# Building a nanobody against an anti-sigma regulatory factor, substitution by substitution

Arg8 is the residue to look at first on this target. It is a positively charged side chain on a strand, at the edge of a mostly polar surface that also holds Asn12, Gln64, His66, Thr77, Asn79 and Glu134. Greasy contact is scarce here, coming mainly from Leu61 and Val81 in the neighbouring loops.

The target is an anti-sigma regulatory factor (Ser/Thr protein kinase) from Sedimentibacter, and the sequence may be one domain of it. Every structure and every binding result below comes out of a computer model; none was measured at the bench. Whether any of these designs really binds is unknown.

Target sequence: MTENFLKRYSFNIAANDFINAGKASSAIKGNLKSMGINAHIVRRIAIISYEAEINIVIHSLGGQLHCDLYHDRIVITSNDVGPGINDIEMAMTEGFSTAPESVRELGFGAGMGLPNMKKYSDDFKITSGSNGTEIVITIFL

The binder is a nanobody, numbered sequentially along the chain shown, not by an antibody scheme.

Starting design: QVQLVESGGALVQPGGSLRLSCAASGFTISTSILRWYRQAPGKEREWVAGMAAETGGTSYEDSVKGRFTISRDDARNTVYLQMNSLKPEDTAVYYCNVWTNGNYWGQGTQVTVSS

This is the structural model for those sequences.
Amino acid sequence: MTENFLKRYSFNIAANDFINAGKASSAIKGNLKSMGINAHIVRRIAIISYEAEINIVIHSLGGQLHCDLYHDRIVITSNDVGPGINDIEMAMTEGFSTAPESVRELGFGAGMGLPNMKKYSDDFKITSGSNGTEIVITIFL
Amino acid sequence: QVQLVESGGALVQPGGSLRLSCAASGFTISTSILRWYRQAPGKEREWVAGMAAETGGTSYEDSVKGRFTISRDDARNTVYLQMNSLKPEDTAVYYCNVWTNGNYWGQGTQVTVSS
Repeated sequence: MTENFLKRYSFNIAANDFINAGKASSAIKGNLKSMGINAHIVRRIAIISYEAEINIVIHSLGGQLHCDLYHDRIVITSNDVGPGINDIEMAMTEGFSTAPESVRELGFGAGMGLPNMKKYSDDFKITSGSNGTEIVITIFL
Repeated sequence: QVQLVESGGALVQPGGSLRLSCAASGFTISTSILRWYRQAPGKEREWVAGMAAETGGTSYEDSVKGRFTISRDDARNTVYLQMNSLKPEDTAVYYCNVWTNGNYWGQGTQVTVSS
């Protein structure tokens, strides 16, 4: 009935955890490489999962990141508990960022997250409100 | 399979308190995104509170901040909503929502605050 993934990698991402930022995406990259996934696909997923992870760290109150392997595709899903993205069209503009200056001084929040996720995906869906943001990205194998 | 069962809804006076429970089976809430919604008669369902369970991040709709608290009991696999300083406008059916392998909803519990 419900379509099941062959394998799921799941990560809980804490808000403002800049020390551990990037570890989930690095683990996704390593796991997919070890499974023999095509190098170009792994590169795209590494970029996408990193941007999704950083989005949760910088712009949310915490959430989860999933990487689901199917026989014909990989799906990256992020879901967070808020506060959401007020203007998705503006947020899709390269260079636009609402990150605080202190976060930017750490090298984060350059405004390339959502555009990069869409650029490297085969399908990109985003839903956002005060209850949080969900991003669902598909890359075909 | 996955079930969410809300309980604890009641009739209370303005200024009163209630604690709602949402018992989960078929998955572990400690690694889930947990949310409460409510729906007043004739209105659309609105979000009330959310929690990224493992990391502890919480969020609240503005009208309930400082009055409502989302929490969980991992041993009982149960989500709670503590509601204090209740107002007539809090009258609604309250729904538990859990995001994990899918997006699951309970059947709701009625809260009535009579003035």

In the starting model, binder Trp99 in CDR3 lies against target Gln64, His66, Thr77 and Asn79 and hydrogen-bonds to Glu134. Binder Asn101 hydrogen-bonds to target Arg8. From CDR1, binder Arg35 hydrogen-bonds to target Asn79 and to the backbone of Asp80 and Asn131. CDR2 covers target Asn12, Ala14, Gly62 and Val81. Two framework residues, binder Tyr37 and Trp47, reach the target's Asn131 region.

Each mutant is compared with the reference, meaning the best design so far.

## I33L

I33L: a worse binder, by prediction. The reference stays the starting design. Binder Ile33 sits in CDR1 and packs against target Gly63, Gln64 and Val81. With leucine, the model doesn't settle on a pose it trusts, so the new contacts are unknown. Both side chains are greasy and equal in size, differing only in branching, so shape is the likeliest culprit, but that is a guess.

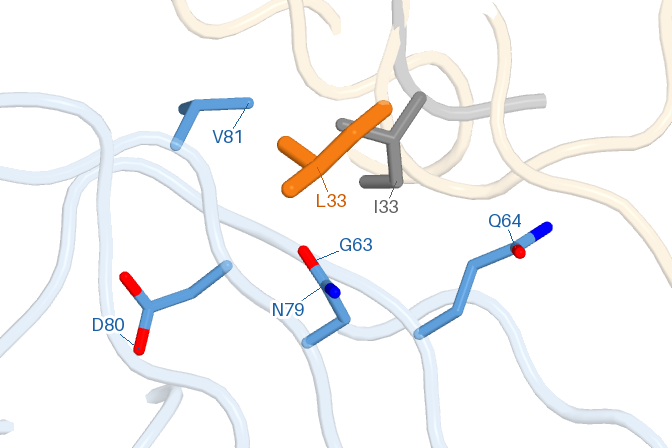
I33L laid onto the earlier design's pose, with the old side chain in gray, the new one in orange, and target residues Gly63, Gln64, Asn79, Asp80 and Val81 in blue. Here and below, any dashes link polar atoms that lie close in one sampled model; only those that persist from model to model count as bonds in the text.

## S32M, G57A and T100I

Where S32M, G57A and T100I are made together, this binder's affinity is predicted to slip a long way. The reference is unchanged. All three binder residues touch the target only lightly: Ser32 (CDR1) at Gln64, Gly57 (CDR2) at Leu61 and Val81, and Thr100 (CDR3) at Arg8 and His66. No reliable placement comes back for the mutant. Two of the substitutions put greasy side chains beside polar target residues, which may hurt, but the trial can't say which one matters.

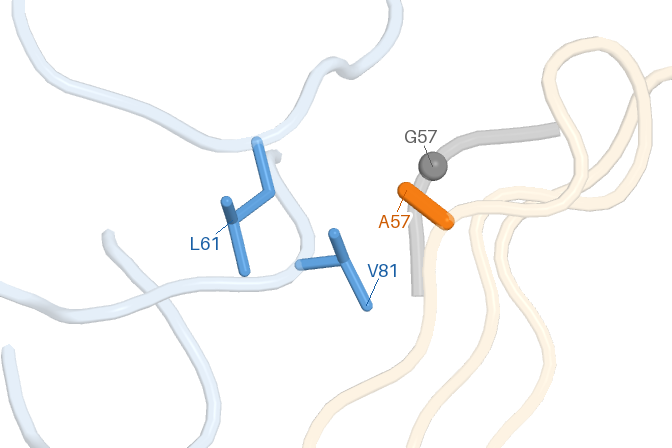
G57A, with target residues Leu61 and Val81.

## R35H, A52P and T55R

There is reason to expect, from the model, that R35H, A52P and T55R together make binding to the target much weaker. The reference carries on as before. Binder Arg35 supplies the hydrogen bonds to target Asn79, Asp80 and Asn131. In CDR2, binder Ala52 packs on target Gly62 and Val81, and binder Thr55 on Asn12 and Ala14. The mutant's pose is too uncertain to read. Histidine is shorter than arginine and may not reach the same partners, though the other two substitutions could be equally to blame.

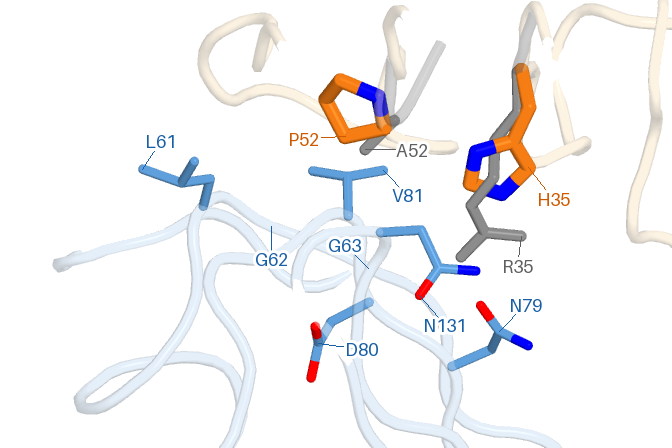
R35H and A52P laid onto the earlier design's pose, with target residues Leu61, Gly62, Gly63, Asn79, Asp80, Val81 and Asn131.

## I33V

Judged against the reference, the I33V mutant's predicted hold on the target is far looser. The starting design remains the reference. This is the same CDR1 position, where binder Ile33 packs on target Gly63, Gln64 and Val81. Valine is also greasy but smaller, so it probably fills the space less well. The model gives no dependable pose to confirm that.

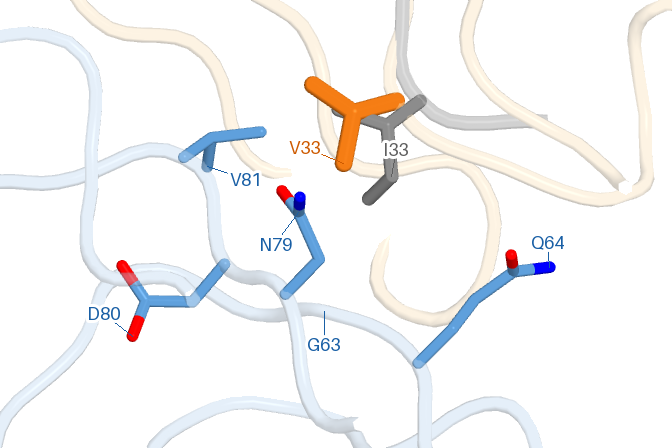
I33V laid onto the earlier design's pose, with target residues Gly63, Gln64, Asn79, Asp80 and Val81.

## G57L

The predicted outcome of G57L for engagement of the target is a large loss, and the reference stands. Binder Gly57 in CDR2 has no side chain and only grazes target Leu61 and Val81. Leucine might look like a good match for two greasy neighbours, yet the model can't place the mutant with confidence. This substitution is made alone, so the loss belongs to it. Bulk where there was none is the plausible reason.

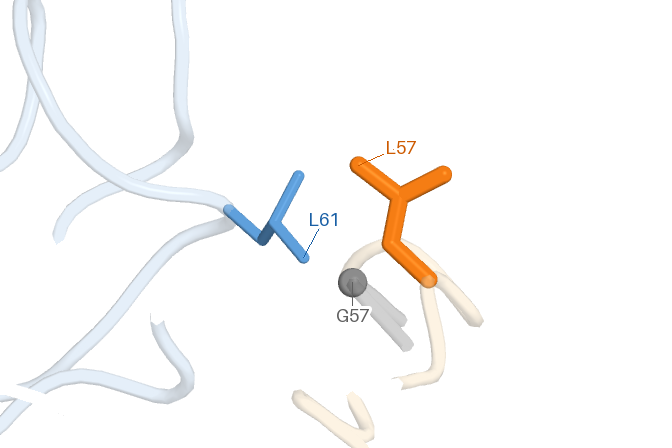
G57L, with target residue Leu61.

## T31R, G57P and N101F

After T31R, G57P and N101F, the binder is predicted to hold on to the target far more loosely than the reference does. Nothing is carried forward. Binder Thr31 (CDR1) uses its backbone to hydrogen-bond to target Gln64, Gly57 again sits lightly by Leu61 and Val81, and Asn101 (CDR3) hydrogen-bonds to Arg8. The mutant's interface can't be read. Phenylalanine's side chain can't hydrogen-bond to Arg8 as asparagine's can, which may contribute, but the three effects aren't separated.

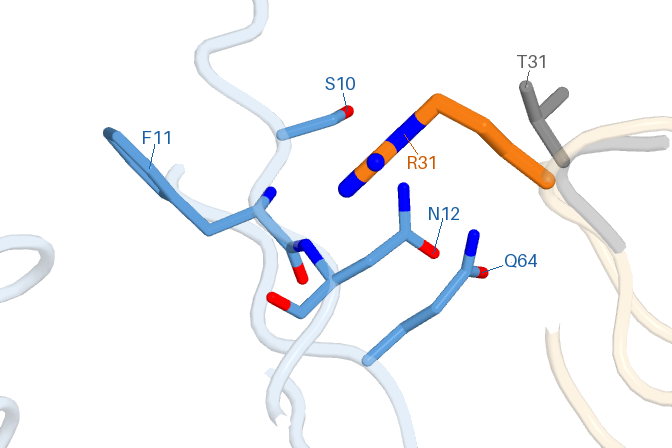
T31R laid onto the earlier design's pose, with target residues Ser10, Phe11, Asn12 and Gln64.

## S32N, T100I and N101H

S32N, T100I and N101H: a far worse binder, the model predicts. The reference is still the starting design. Binder Ser32 brushes target Gln64, Thr100 brushes Arg8 and His66, and Asn101 hydrogen-bonds to Arg8. Again there is no trustworthy pose. Histidine can carry a positive charge, which would sit poorly near the target's positive Arg8. That is one possible reason among three substitutions.

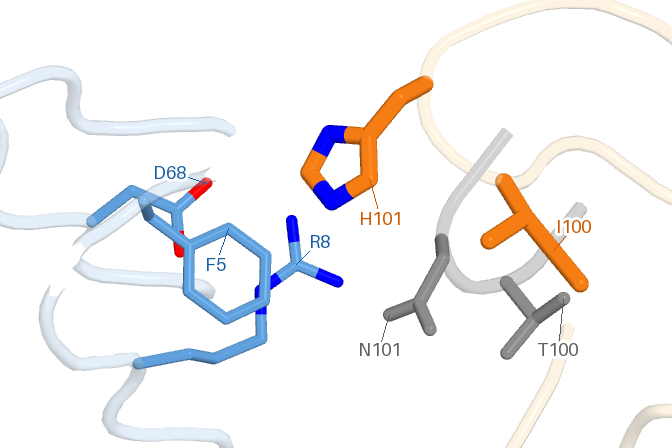
N101H and T100I laid onto the earlier design's pose, with target residues Phe5, Arg8 and Asp68.

## S59N

Where S59N is made, this binder's predicted affinity climbs by a large margin, and the mutant becomes the new reference. In CDR2, the side chain of binder Ser59 hydrogen-bonds to the backbone of target Val81. Asn59 keeps that bond, adds one to the backbone of Ser130, and packs on Leu61. Asparagine is longer than serine and still polar, which likely lets it serve both loops at once. The substitution is made alone, so the gain is its own.

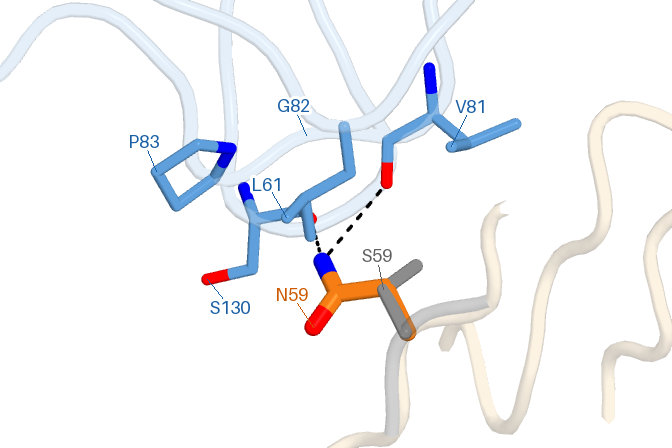
S59N, with target residues Leu61, Val81, Gly82, Pro83 and Ser130.

## N59G, W99R and N101V

There is reason to expect, on the model's evidence, that N59G, W99R and N101V together make binding to the target much weaker. The S59N design stays the reference. At stake are binder Asn59's contacts with target Leu61, Val81 and Ser130, binder Trp99's broad contact with Gln64, His66, Thr77 and Asn79 plus its hydrogen bond to Glu134, and binder Asn101's contacts with Phe5 and Arg8. The mutant has no pose worth interpreting. Glycine has no side chain to replace asparagine's hydrogen bonds, a likely cost, but the share of each substitution is unknown.

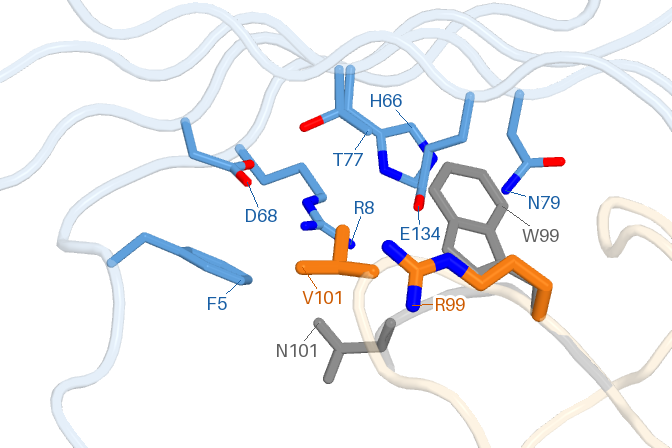
W99R and N101V laid onto the earlier design's pose, with target residues Phe5, Arg8, His66, Asp68, Thr77, Asn79 and Glu134.

## T100H

Judged against the reference, the T100H mutant's predicted hold on the target is neither firmer nor looser. The substitution isn't carried forward. Binder Thr100 in CDR3 hydrogen-bonds to target Arg8 through its backbone. His100 has no steady contact of its own, but the neighbouring binder residue Asn101 now packs on Arg8. The loss and the gain may roughly cancel.

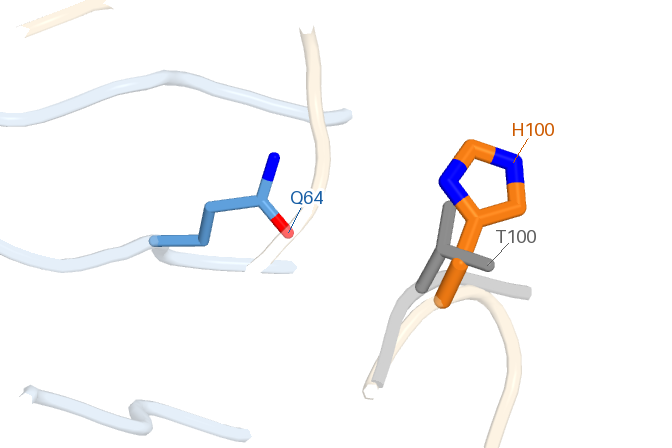
T100H, with target residue Gln64.

## T31S, E54Q and W99I

The predicted outcome of T31S, E54Q and W99I for engagement of the target is a loss. The reference is kept. Binder Ser31 retains the backbone hydrogen bond to target Gln64, and Gln54 in CDR2 keeps Glu54's packing and hydrogen bond at Asn12. The change is in CDR3, where Ile99 only grazes Gln64 and Asn79 and loses Glu134. Binder Arg35 also drops its hydrogen bond to Asn79. Isoleucine has neither tryptophan's broad ring nor its ability to hydrogen-bond, so W99I is the main suspect, though not an isolated one.

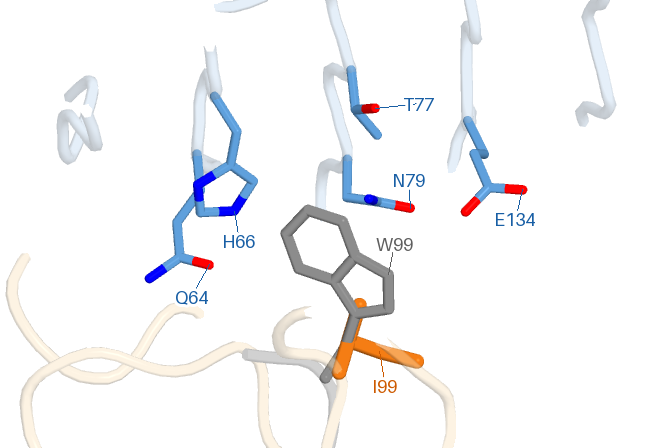
W99I, with target residues Gln64, His66, Thr77, Asn79 and Glu134.

## T31Q, I33L and T58I

After T31Q, I33L and T58I, the binder is predicted to hold on to the target more tightly than the reference does. All three substitutions are carried forward. Binder Gln31 keeps the backbone hydrogen bond to target Gln64 and adds one to Asn12. Leu33 packs on Asp80 and Val81 as well as on Gly63, Gln64 and Asn79. In CDR2, Ile58 touches Leu61 as lightly as Thr58 did. Gln31's longer polar side chain suits Asn12, but credit can't be divided. I33L was predicted worse alone in the starting design, so its value may depend on Asn59 or on its companions here.

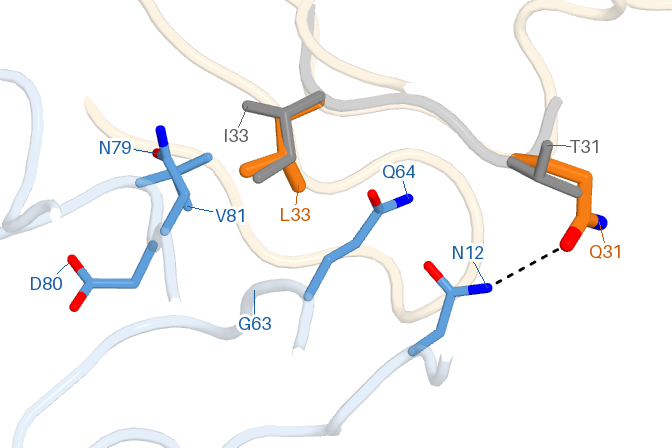
I33L and T31Q, with target residues Asn12, Gly63, Gln64, Asn79, Asp80 and Val81.

## R35Q, E54Q and N101D

R35Q, E54Q and N101D: a far worse binder, as predicted. The reference doesn't move. Binder Arg35 holds target Asn79, Asp80 and Asn131 by hydrogen bonds, Glu54 packs on Asn12, and Asn101 hydrogen-bonds to Arg8 through its backbone. The model offers no firm pose for the mutant. Glutamine is shorter than arginine and uncharged, so it may fail to span the same partners. The other two substitutions can't be cleared.

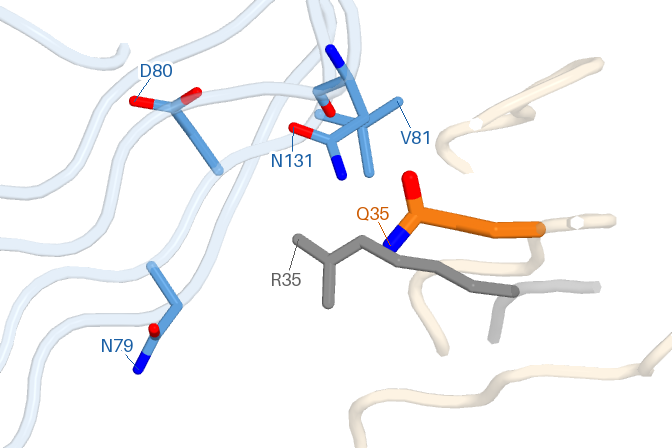
R35Q, with target residues Asn79, Asp80, Val81 and Asn131.

## T55Y

Where T55Y is made, this binder's affinity is predicted to slip, and the reference stays put. Binder Thr55 in CDR2 packs on target Asn12 and Ala14. Tyr55 finds no steady contact, and binder Trp99, over in CDR3, loses its hydrogen bond to Glu134. The tyrosine is probably too bulky for the spot threonine fills. Why Trp99 is affected isn't clear from the contacts.

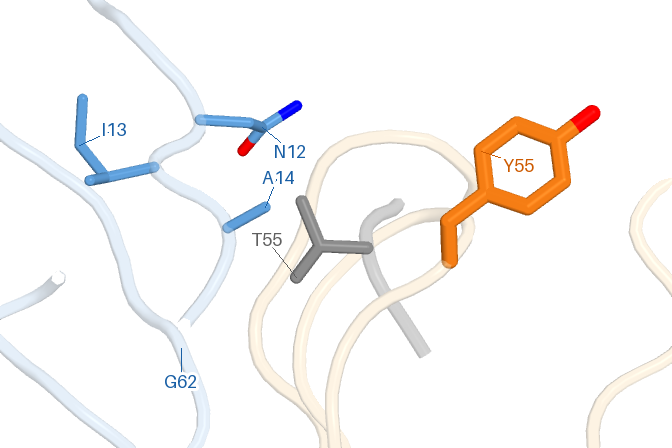
T55Y, with target residues Asn12, Ile13, Ala14 and Gly62.

## S32T

There is reason to expect, if the model is right, that S32T makes binding to the target stronger. The mutant becomes the reference. Binder Thr32 in CDR1 touches target Gln64 as lightly as Ser32 did. The visible gains are in CDR3, where binder Asn101 now packs on His66 and hydrogen-bonds to Asp68. The substitution is small and conservative, and the contacts don't show how it leads to those gains.

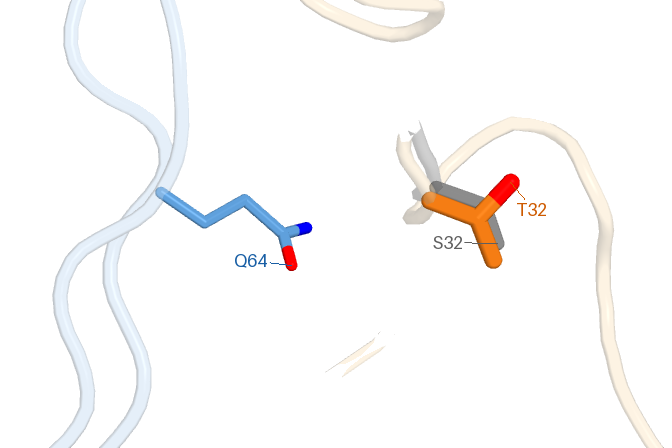
S32T, with target residue Gln64.

## E54R

Judged against the reference, the E54R mutant has a predicted hold on the target that is neither firmer nor looser. The substitution isn't carried forward. Binder Glu54 in CDR2 packs on target Asn12, and Arg54 does the same. Asn12 is polar but uncharged, which may be why reversing the binder's charge matters so little.

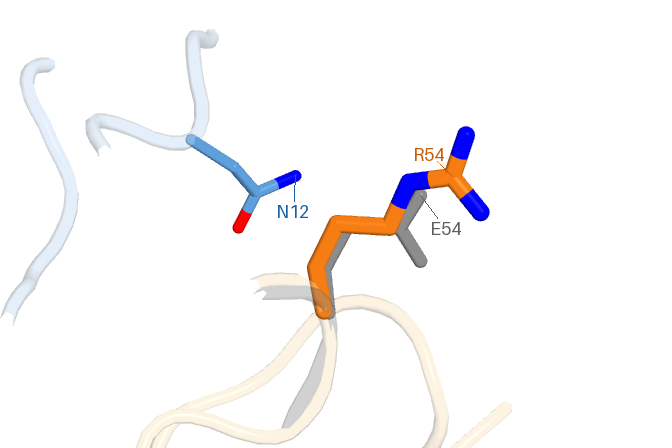
E54R, with target residue Asn12.

## The final design

The overall best is the S32T mutant, which carries T31Q, S32T, I33L, T58I and S59N relative to the start. Its predicted binding is far stronger than the starting design's.

Final design: QVQLVESGGALVQPGGSLRLSCAASGFTISQTLLRWYRQAPGKEREWVAGMAAETGGINYEDSVKGRFTISRDDARNTVYLQMNSLKPEDTAVYYCNVWTNGNYWGQGTQVTVSS

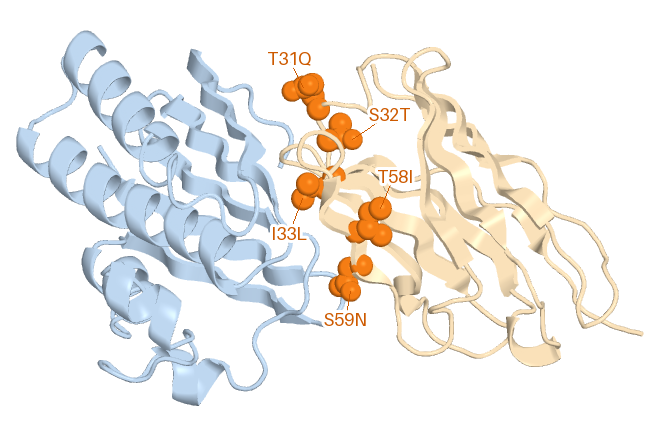
The whole final complex, with the target in pale blue, the binder in pale orange, and the side chains that differ from the start as orange spheres.

## What this target wants from a binder

The predictions favor a polar, hydrogen-bonding surface with a few well-shaped greasy contacts. The clearest lesson is at binder position 59, where asparagine reaches the backbone of target Val81 and Ser130 and also covers Leu61.

In CDR3, they favor keeping Trp99 as a broad aromatic that can also hydrogen-bond to Glu134. Both replacements, arginine and isoleucine, appear in losing groups, so the case is strong but not isolated. The same caution applies to Arg35, the long charged residue that links target Asn79, Asp80 and Asn131, and to Asn101, whose polar side chain in the final model serves Asp68 and Thr77 beside Arg8 and His66. Position 100 matters less, since histidine there is neutral.

In CDR1, position 33 wants a greasy side chain of the right shape. Valine is predicted to be much worse, while leucine loses alone in the starting design and is part of a winning group later. Glutamine at 31 looks useful for reaching Asn12, with the same shared credit. Threonine at 32 helps on its own.

In CDR2, the predictions favor leaving Gly57 bare, because leucine alone costs a great deal, and keeping position 55 small, because tyrosine alone is worse. Position 54 tolerates either charge. What to avoid, then, is bulk at 55 and 57, and trading away the polar or aromatic groups that meet the target's strands.